Improving a minibinder against a C40 family peptidase

The target is a C40 family peptidase from Enterobacterales, possibly a single domain of the protein.

Target sequence: MSKFYSKWKGVKYKWGGTSMAGIDCSAFTREAFKKLHISLPRTTTEQIKHGTEVQKSNLKIGDLVFFKTTPQQRHVGIYVGNGKFMHASSSKGVTISSLDNPYWVEHYELSKRITS

Starting binder: GEMMSMEEFLELMREMMRENPGRYSKYYEEMLKAFENGDYEELLEKLIEEDEEYDEDFLLFIATVAIYLNRNS

The two are predicted to dock like this:
Amino acid sequence: MSKFYSKWKGVKYKWGGTSMAGIDCSAFTREAFKKLHISLPRTTTEQIKHGTEVQKSNLKIGDLVFFKTTPQQRHVGIYVGNGKFMHASSSKGVTISSLDNPYWVEHYELSKRITS
Amino acid sequence: GEMMSMEEFLELMREMMRENPGRYSKYYEEMLKAFENGDYEELLEKLIEEDEEYDEDFLLFIATVAIYLNRNS
């Protein structure tokens, strides 16, 4: 009973009527852009093809940041300033992490600015 | 590629707040102030510097503010 309530109590308060429970990284970025009527494709492999590449030193709040976490897996987040990015992590859910963290430094791939 | 106007963005934010006011009660007043006077950059800096765990719906809101600022900077 309590597990059932925990599962459902969050559904109604999820932002924009979309459940964030178990959301993956590219679904999160897609949902965030959708709130502003900006369409992104569903997968990281397609999202990385959108926009204009931006050097890490020229990041602006709202740019997409991409990582190759394994040779077969890409991860994406949204830069939120002060060396930090927001992303849906499989281990932590939606969270904020640092681009200066050694793990994220090692796996950094590129960044994209979505212009239209 | 339509870009959301400031008026449309504010209405989206108000609608999100109306649907779920209790979930964001901790930050509700600060969000309303940002909506009224447009101090979104200051709000973002404060929230990111605090290094707190936020609920996922509030983080989605912050992400949308970040994207809005990107498009209108």

Every structure and effect on binding described here is a computer prediction, not a measurement.

The first variant changes the binder's Arg23 to Met and Thr64 to Val, and the modelled interface improves. Thr64 on helix 4 only grazes target Ala32, Lys35 and Leu36, whereas Val packs against them and target Trp15. Swapping a hydroxyl for a methyl plausibly suits this largely nonpolar patch. Met23, in a loop, also gains a contact with target Lys7, so either could be responsible. Both carry forward.

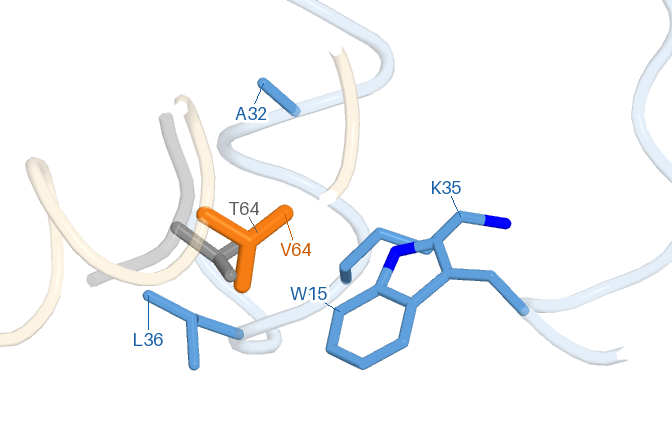
Thr64 to Val beside target Trp15, Ala32, Lys35 and Leu36, with the old side chain gray, the new one orange and the target's residues blue. Throughout, dashed lines are the polar contacts of just the one model drawn; the text goes by what most predictions agree on, which may be fewer bonds.

With Glu56 to Asp on helix 4, the modelled interface is essentially unchanged. The binder shifts, and the shorter side chain still touches target Val94 but loses target Met20 and the hydrogen bond to Val94's backbone. Glu stays for now.

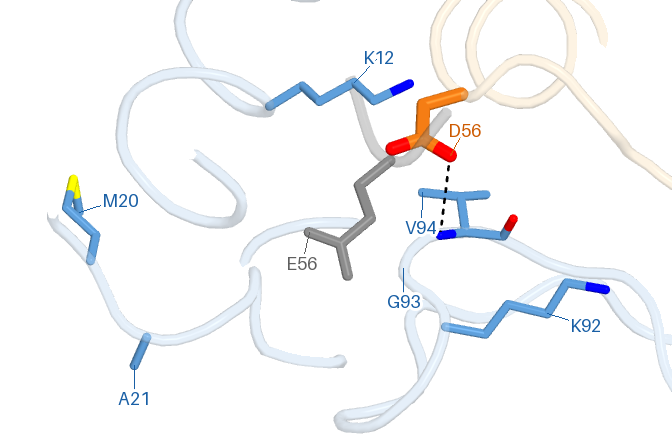
Glu56 to Asp near target Met20 and Val94.

Next come Met23 to Glu, Asp51 to Ala, Glu56 to Asp and Leu60 to Phe. The modelled interface improves. Phe60 on helix 4 keeps leucine's contacts with target Trp15, Met20, Phe28 and Ala32 and extends to Glu31 and Lys35, suggesting room for a broad ring. Ala51 on helix 3 sheds a charge and packs against the target's hydrophobic Ile96. The binder shifts, Asp56 now hydrogen-bonds to the backbone of target Val94, and Glu23 gives up target Lys7. Credit cannot be divided, and all four join the best design so far.

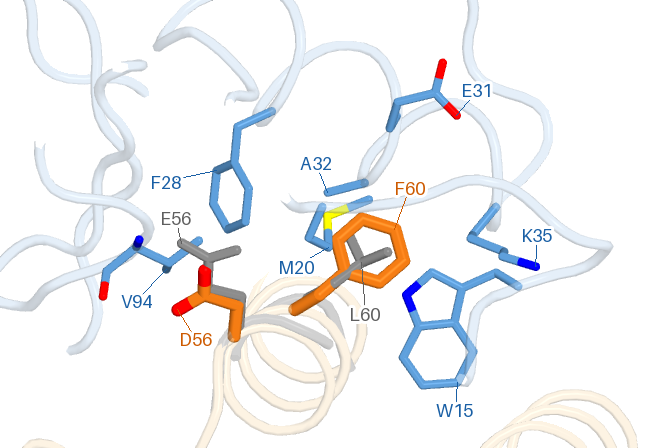
Leu60 to Phe and Glu56 to Asp with target Trp15, Met20, Phe28, Glu31, Ala32, Lys35 and Val94.

Changing Ile62 to Leu makes the modelled interface deteriorate sharply. Ile62 on helix 4 rests against target Met86, but the variant cannot be placed reliably on the target, so there are no new contacts to explain the loss. It is dropped.

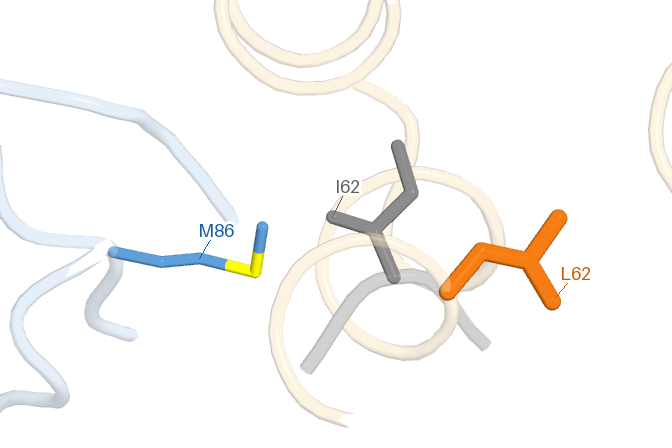
Ile62 to Leu near target Met86, with the variant overlaid on the earlier pose.

The following variant combines Ser25 to Ala, Asp57 to Asn, Ile62 to Leu and Arg71 to Gln, and the modelled interface improves. At the end of helix 4, Arg71 hydrogen-bonds to the backbone of target Ile114 and Thr115. Gln keeps the Ile114 bond and the packing on target Ile38, and trades Thr115 for both the backbone and side chain of Ser116. An amide, able to donate and accept hydrogen bonds, may suit this tail of the target. Ala25 makes no lasting contact, Asn57 loosens from target Trp15, and Leu62 only brushes target Met86. Leucine's effect at 62 evidently depends on context. All four are kept.

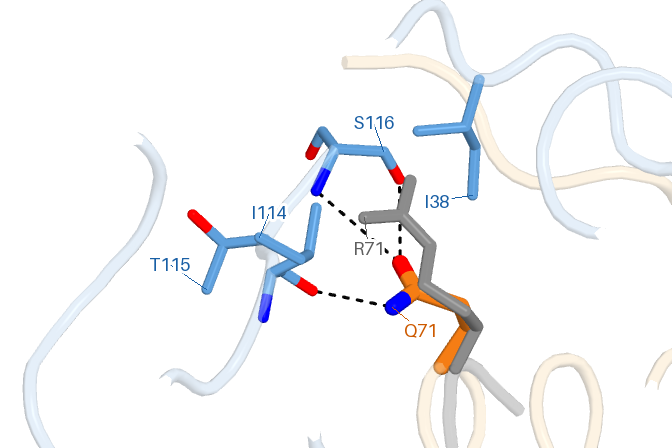
Arg71 to Gln with target Ile38, Ile114, Thr115 and Ser116.

Asn70 to Gln together with Gln71 to Arg makes the modelled interface deteriorate badly. Asn70 on helix 4 hydrogen-bonds to target Asp63 and the backbone of target Ile61. The longer Gln keeps Asp63 but loses the backbone bond, Arg71 loses the bonds to target Ser116, and the binder shifts. Either loss could matter, and neither replacement stays.

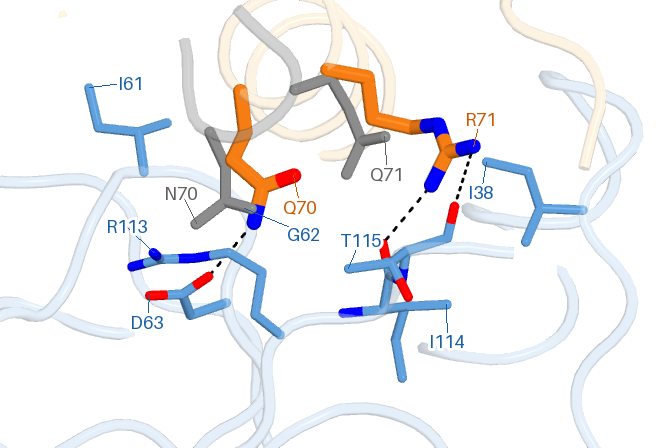
Asn70 to Gln and Gln71 to Arg near target Ile38, Ile61, Asp63 and Ile114.

Another variant carries Glu19 to Thr, Asp56 to Asn, Gln71 to Ala and Ser73 to Asp. The modelled interface deteriorates steeply. Ala71 has no polar group and loses all of glutamine's contacts, a likely contributor, while Thr19 on helix 1 lets go of target Tyr5. Asn56 hydrogen-bonds to the backbone of target Val94 and the terminal Asp73 forms a salt bridge with target Lys60, but these do not compensate. The set is discarded.

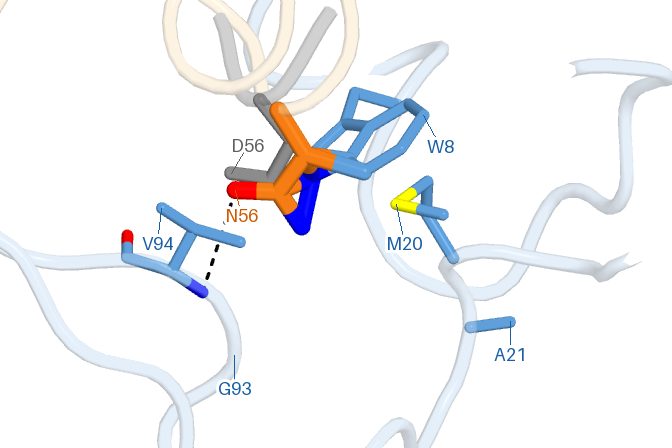
Asp56 to Asn near target Trp8, Met20 and Val94.

When the only replacement is Asn70 to Arg, the modelled interface deteriorates. The hydrogen bonds to target Ile61 and Asp63 disappear, and a positive charge lands next to target Arg113. The binder's Gln71 also loses its bond to the side chain of target Ser116. Lost bonds and repulsion probably both contribute, and Asn stays.

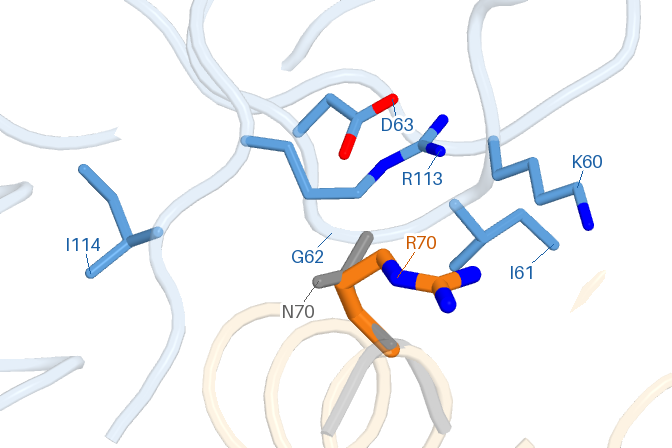
Asn70 to Arg among target Lys60, Ile61, Asp63 and Arg113.

Asp55 to Asn, in the loop before helix 4, causes the modelled interface to deteriorate severely. Asp55 has no persistent target contact and the variant finds no dependable binding position, so contacts offer no explanation. Aspartate often stabilizes the start of a helix, though that role is conjecture here. Asp is retained.

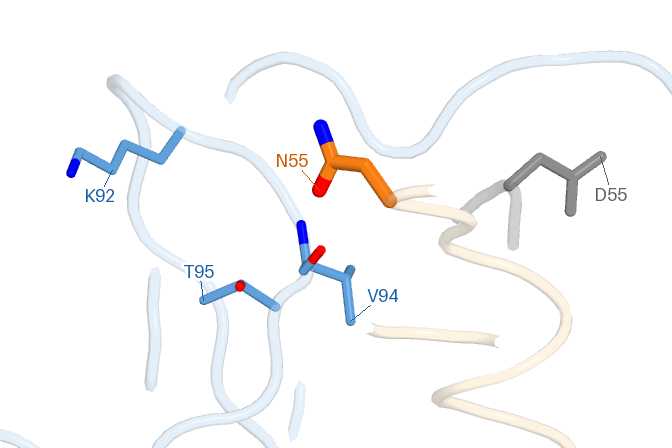
Asp55 to Asn near target Lys92, Val94 and Thr95, with the variant overlaid on the earlier pose.

With Phe9 to Met on helix 1, the modelled interface improves. Phe packs against target Leu36 while Met hardly reaches it, and the binder's Glu41 and Leu44 lose touch with target Ile61. The contacts do not account for the gain, although a flexible side chain might let the binder's helices settle differently. Met9 enters the best design so far.

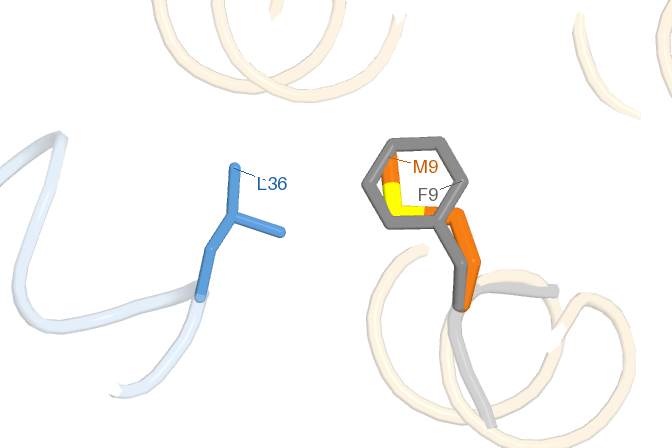
Phe9 to Met beside target Leu36.

Pairing Tyr68 to Trp with Ser73 to Gln makes the modelled interface deteriorate. On helix 4, the larger ring packs against target Leu36 just as Tyr does, and Gln73 gains a hydrogen bond to target Lys60. However, the binder's Met4 loses target His37 and its Leu69 loses target Ile61. Other contacts appear, so the extra bulk may simply rearrange the fit. Neither is kept.

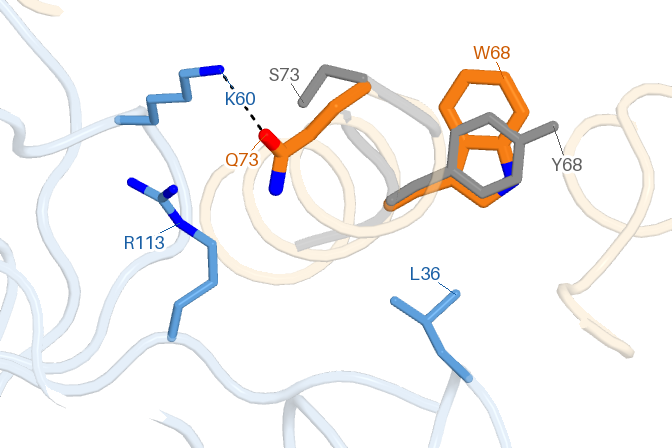
Ser73 to Gln and Tyr68 to Trp near target Leu36, Lys60 and Arg113.

The next variant has Glu49 to Tyr, Glu53 to Lys, Asp56 to Leu and Asn57 to Thr, and the modelled interface deteriorates. Leu56 packs against target Met20 and Val94, but leaves Trp8 and cannot hydrogen-bond to Val94's backbone through its side chain. The other new residues make no lasting target contact. The missing bond or the removal of negative charges could be responsible, and the variant is set aside.

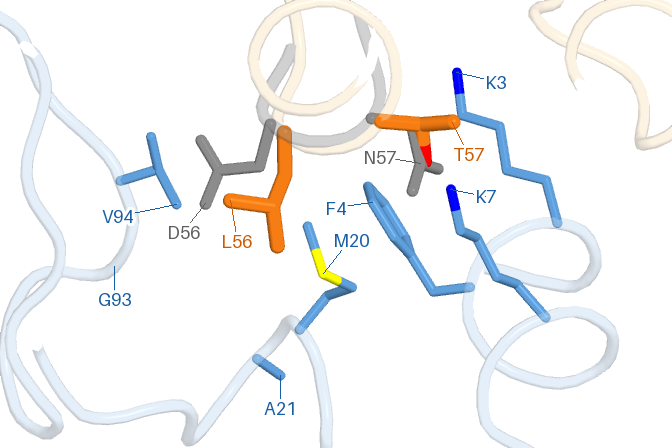
Asp56 to Leu and Asn57 to Thr near target Lys7, Met20 and Val94.

Ser73 to Gln by itself leaves the modelled interface about level. Gln packs against target Lys60, which Ser only skims, yet brings no benefit and is not adopted. This points to Trp68 as the likelier liability in the earlier pair.

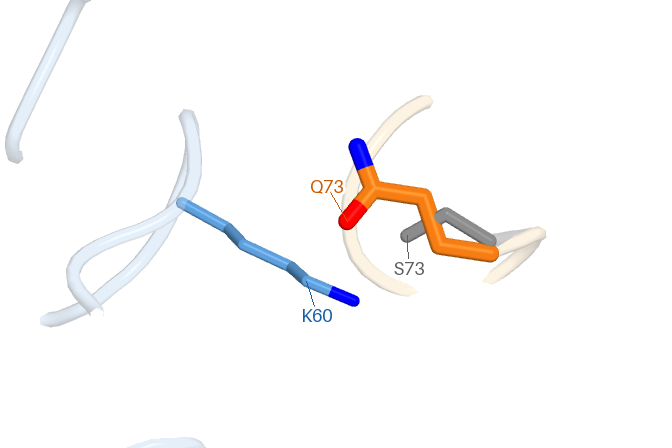
Ser73 to Gln beside target Lys60.

With Ala51 to Val, Phe60 to Ile, Asn70 to Gln and Gln71 to Trp, the modelled interface deteriorates greatly. Val51 loses target Ile96, and Ile60 retains only target Phe28 from the broad patch that Phe covers. Trp71 packs against target Phe33, Leu36 and Ile38 but abandons the hydrogen bonds to the target's tail. Gln70 keeps asparagine's hydrogen bonds this time, so the other positions look more suspect. None carries forward.

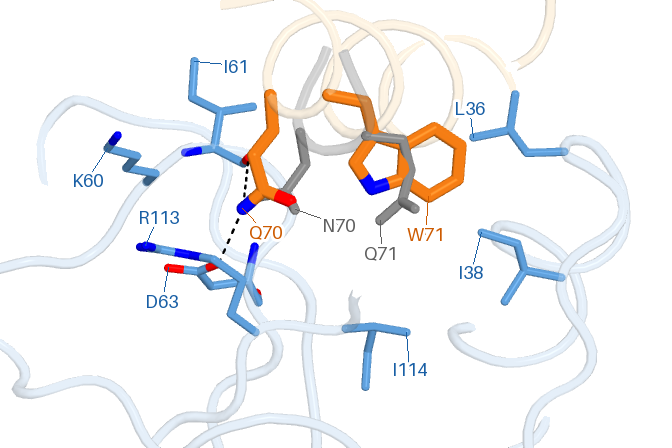
Asn70 to Gln and Gln71 to Trp near target Leu36, Ile38, Ile61, Asp63 and Ile114.

A further variant brings Leu12 to Met, Glu23 to His, Glu49 to Ile and Glu53 to Val. The modelled interface deteriorates dramatically. Met12 on helix 1 touches target Lys35 as Leu does, the other new residues stay clear of the target, and the binder's Gln71 loses its bond to the backbone of target Ser116. So small a change in contacts hardly explains the drop, though removing surface glutamates may play a part. All are rejected.

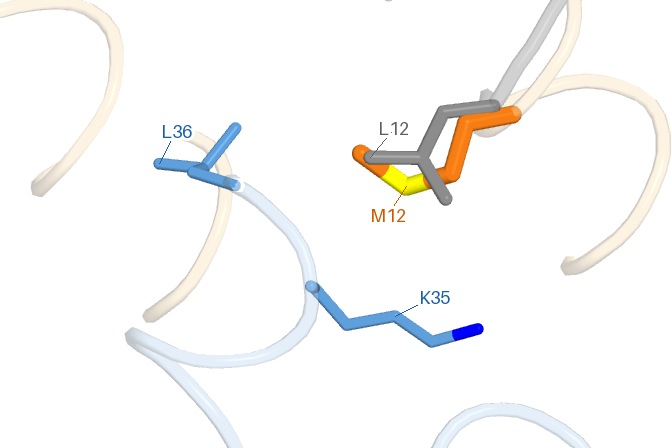
Leu12 to Met beside target Lys35 and Leu36.

Combining Asp55 to Asn with Ser73 to Gln makes the modelled interface deteriorate heavily. Again no reliable binding position emerges. This matches Asn55 alone, making it the probable cause, and the pair is dropped.

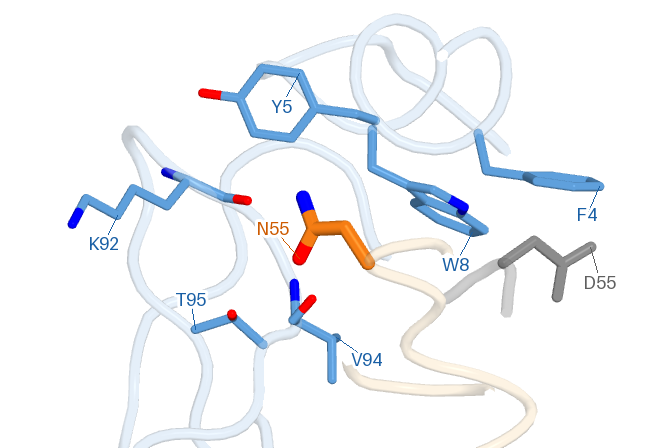
Asp55 to Asn near target Lys92, Val94 and Thr95, with the variant overlaid on the earlier pose.

Glu2 to Arg with Tyr68 to Trp makes the modelled interface deteriorate by a wide margin. Arg2, in the binder's opening loop, just brushes target Ser116, and Trp68 still packs against target Leu36. The binder's Met4 again loses target His37, and its Glu45 loses target Ile61. The recurring loss suggests tryptophan disturbs the fit, though Arg2 may share the blame. Neither is kept.

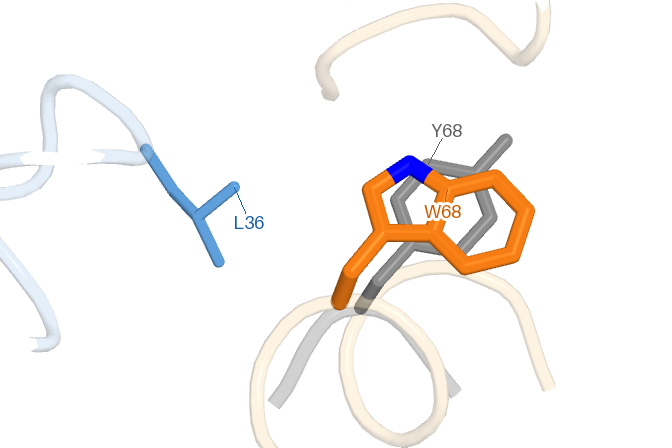
Tyr68 to Trp beside target Leu36.

The best design overall is the variant that introduced Met9, and its modelled interface is confidently placed and far better than the starting one. It carries Phe9 to Met, Arg23 to Glu, Ser25 to Ala, Asp51 to Ala, Glu56 to Asp, Asp57 to Asn, Leu60 to Phe, Ile62 to Leu, Thr64 to Val and Arg71 to Gln.

Final binder: GEMMSMEEMLELMREMMRENPGEYAKYYEEMLKAFENGDYEELLEKLIEEAEEYDDNFLFFLAVVAIYLNQNS

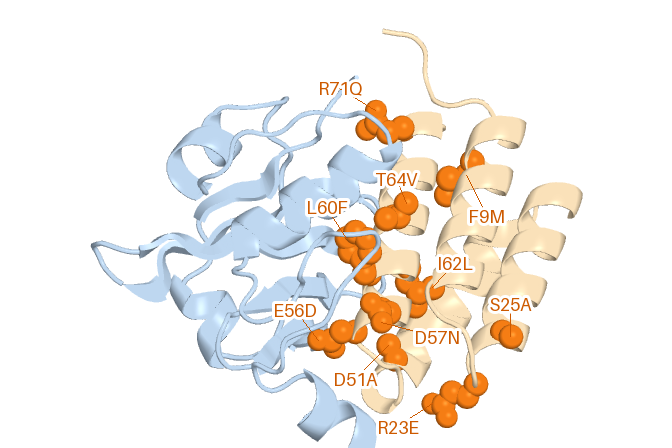
The final complex, with the target pale blue, the binder pale orange and side chains that differ from the start as orange spheres.

For this target, the predictions favor a helix with a hydrophobic face and polar anchors at both ends. The binder's Phe60, Ala63, Val64, Ile67 and Tyr68 cover the target surface around Phe28, Ala32, Lys35 and Leu36, with a broad ring at 60 and a compact nonpolar side chain at 64. Binder Leu59, Ile48 and Ala51 add nonpolar packing across target Val80, Met86, Val94 and Ile96. At one end, an acid at 56 bonds to the backbone of target Val94. At the other, the predictions favor amides: Asn70 for target Ile61 and Asp63, and Gln71 for target Ile114 and Ser116. Many of these preferences come from combined replacements and remain tentative.

The predictions also favor keeping Asp55 and choosing Met over Phe at 9, although contacts explain neither. They argue against Arg at 70 beside target Arg113 and, less directly, against Trp at 68, hydrophobic replacements for the polar anchors, and removing the glutamates at 49 and 53.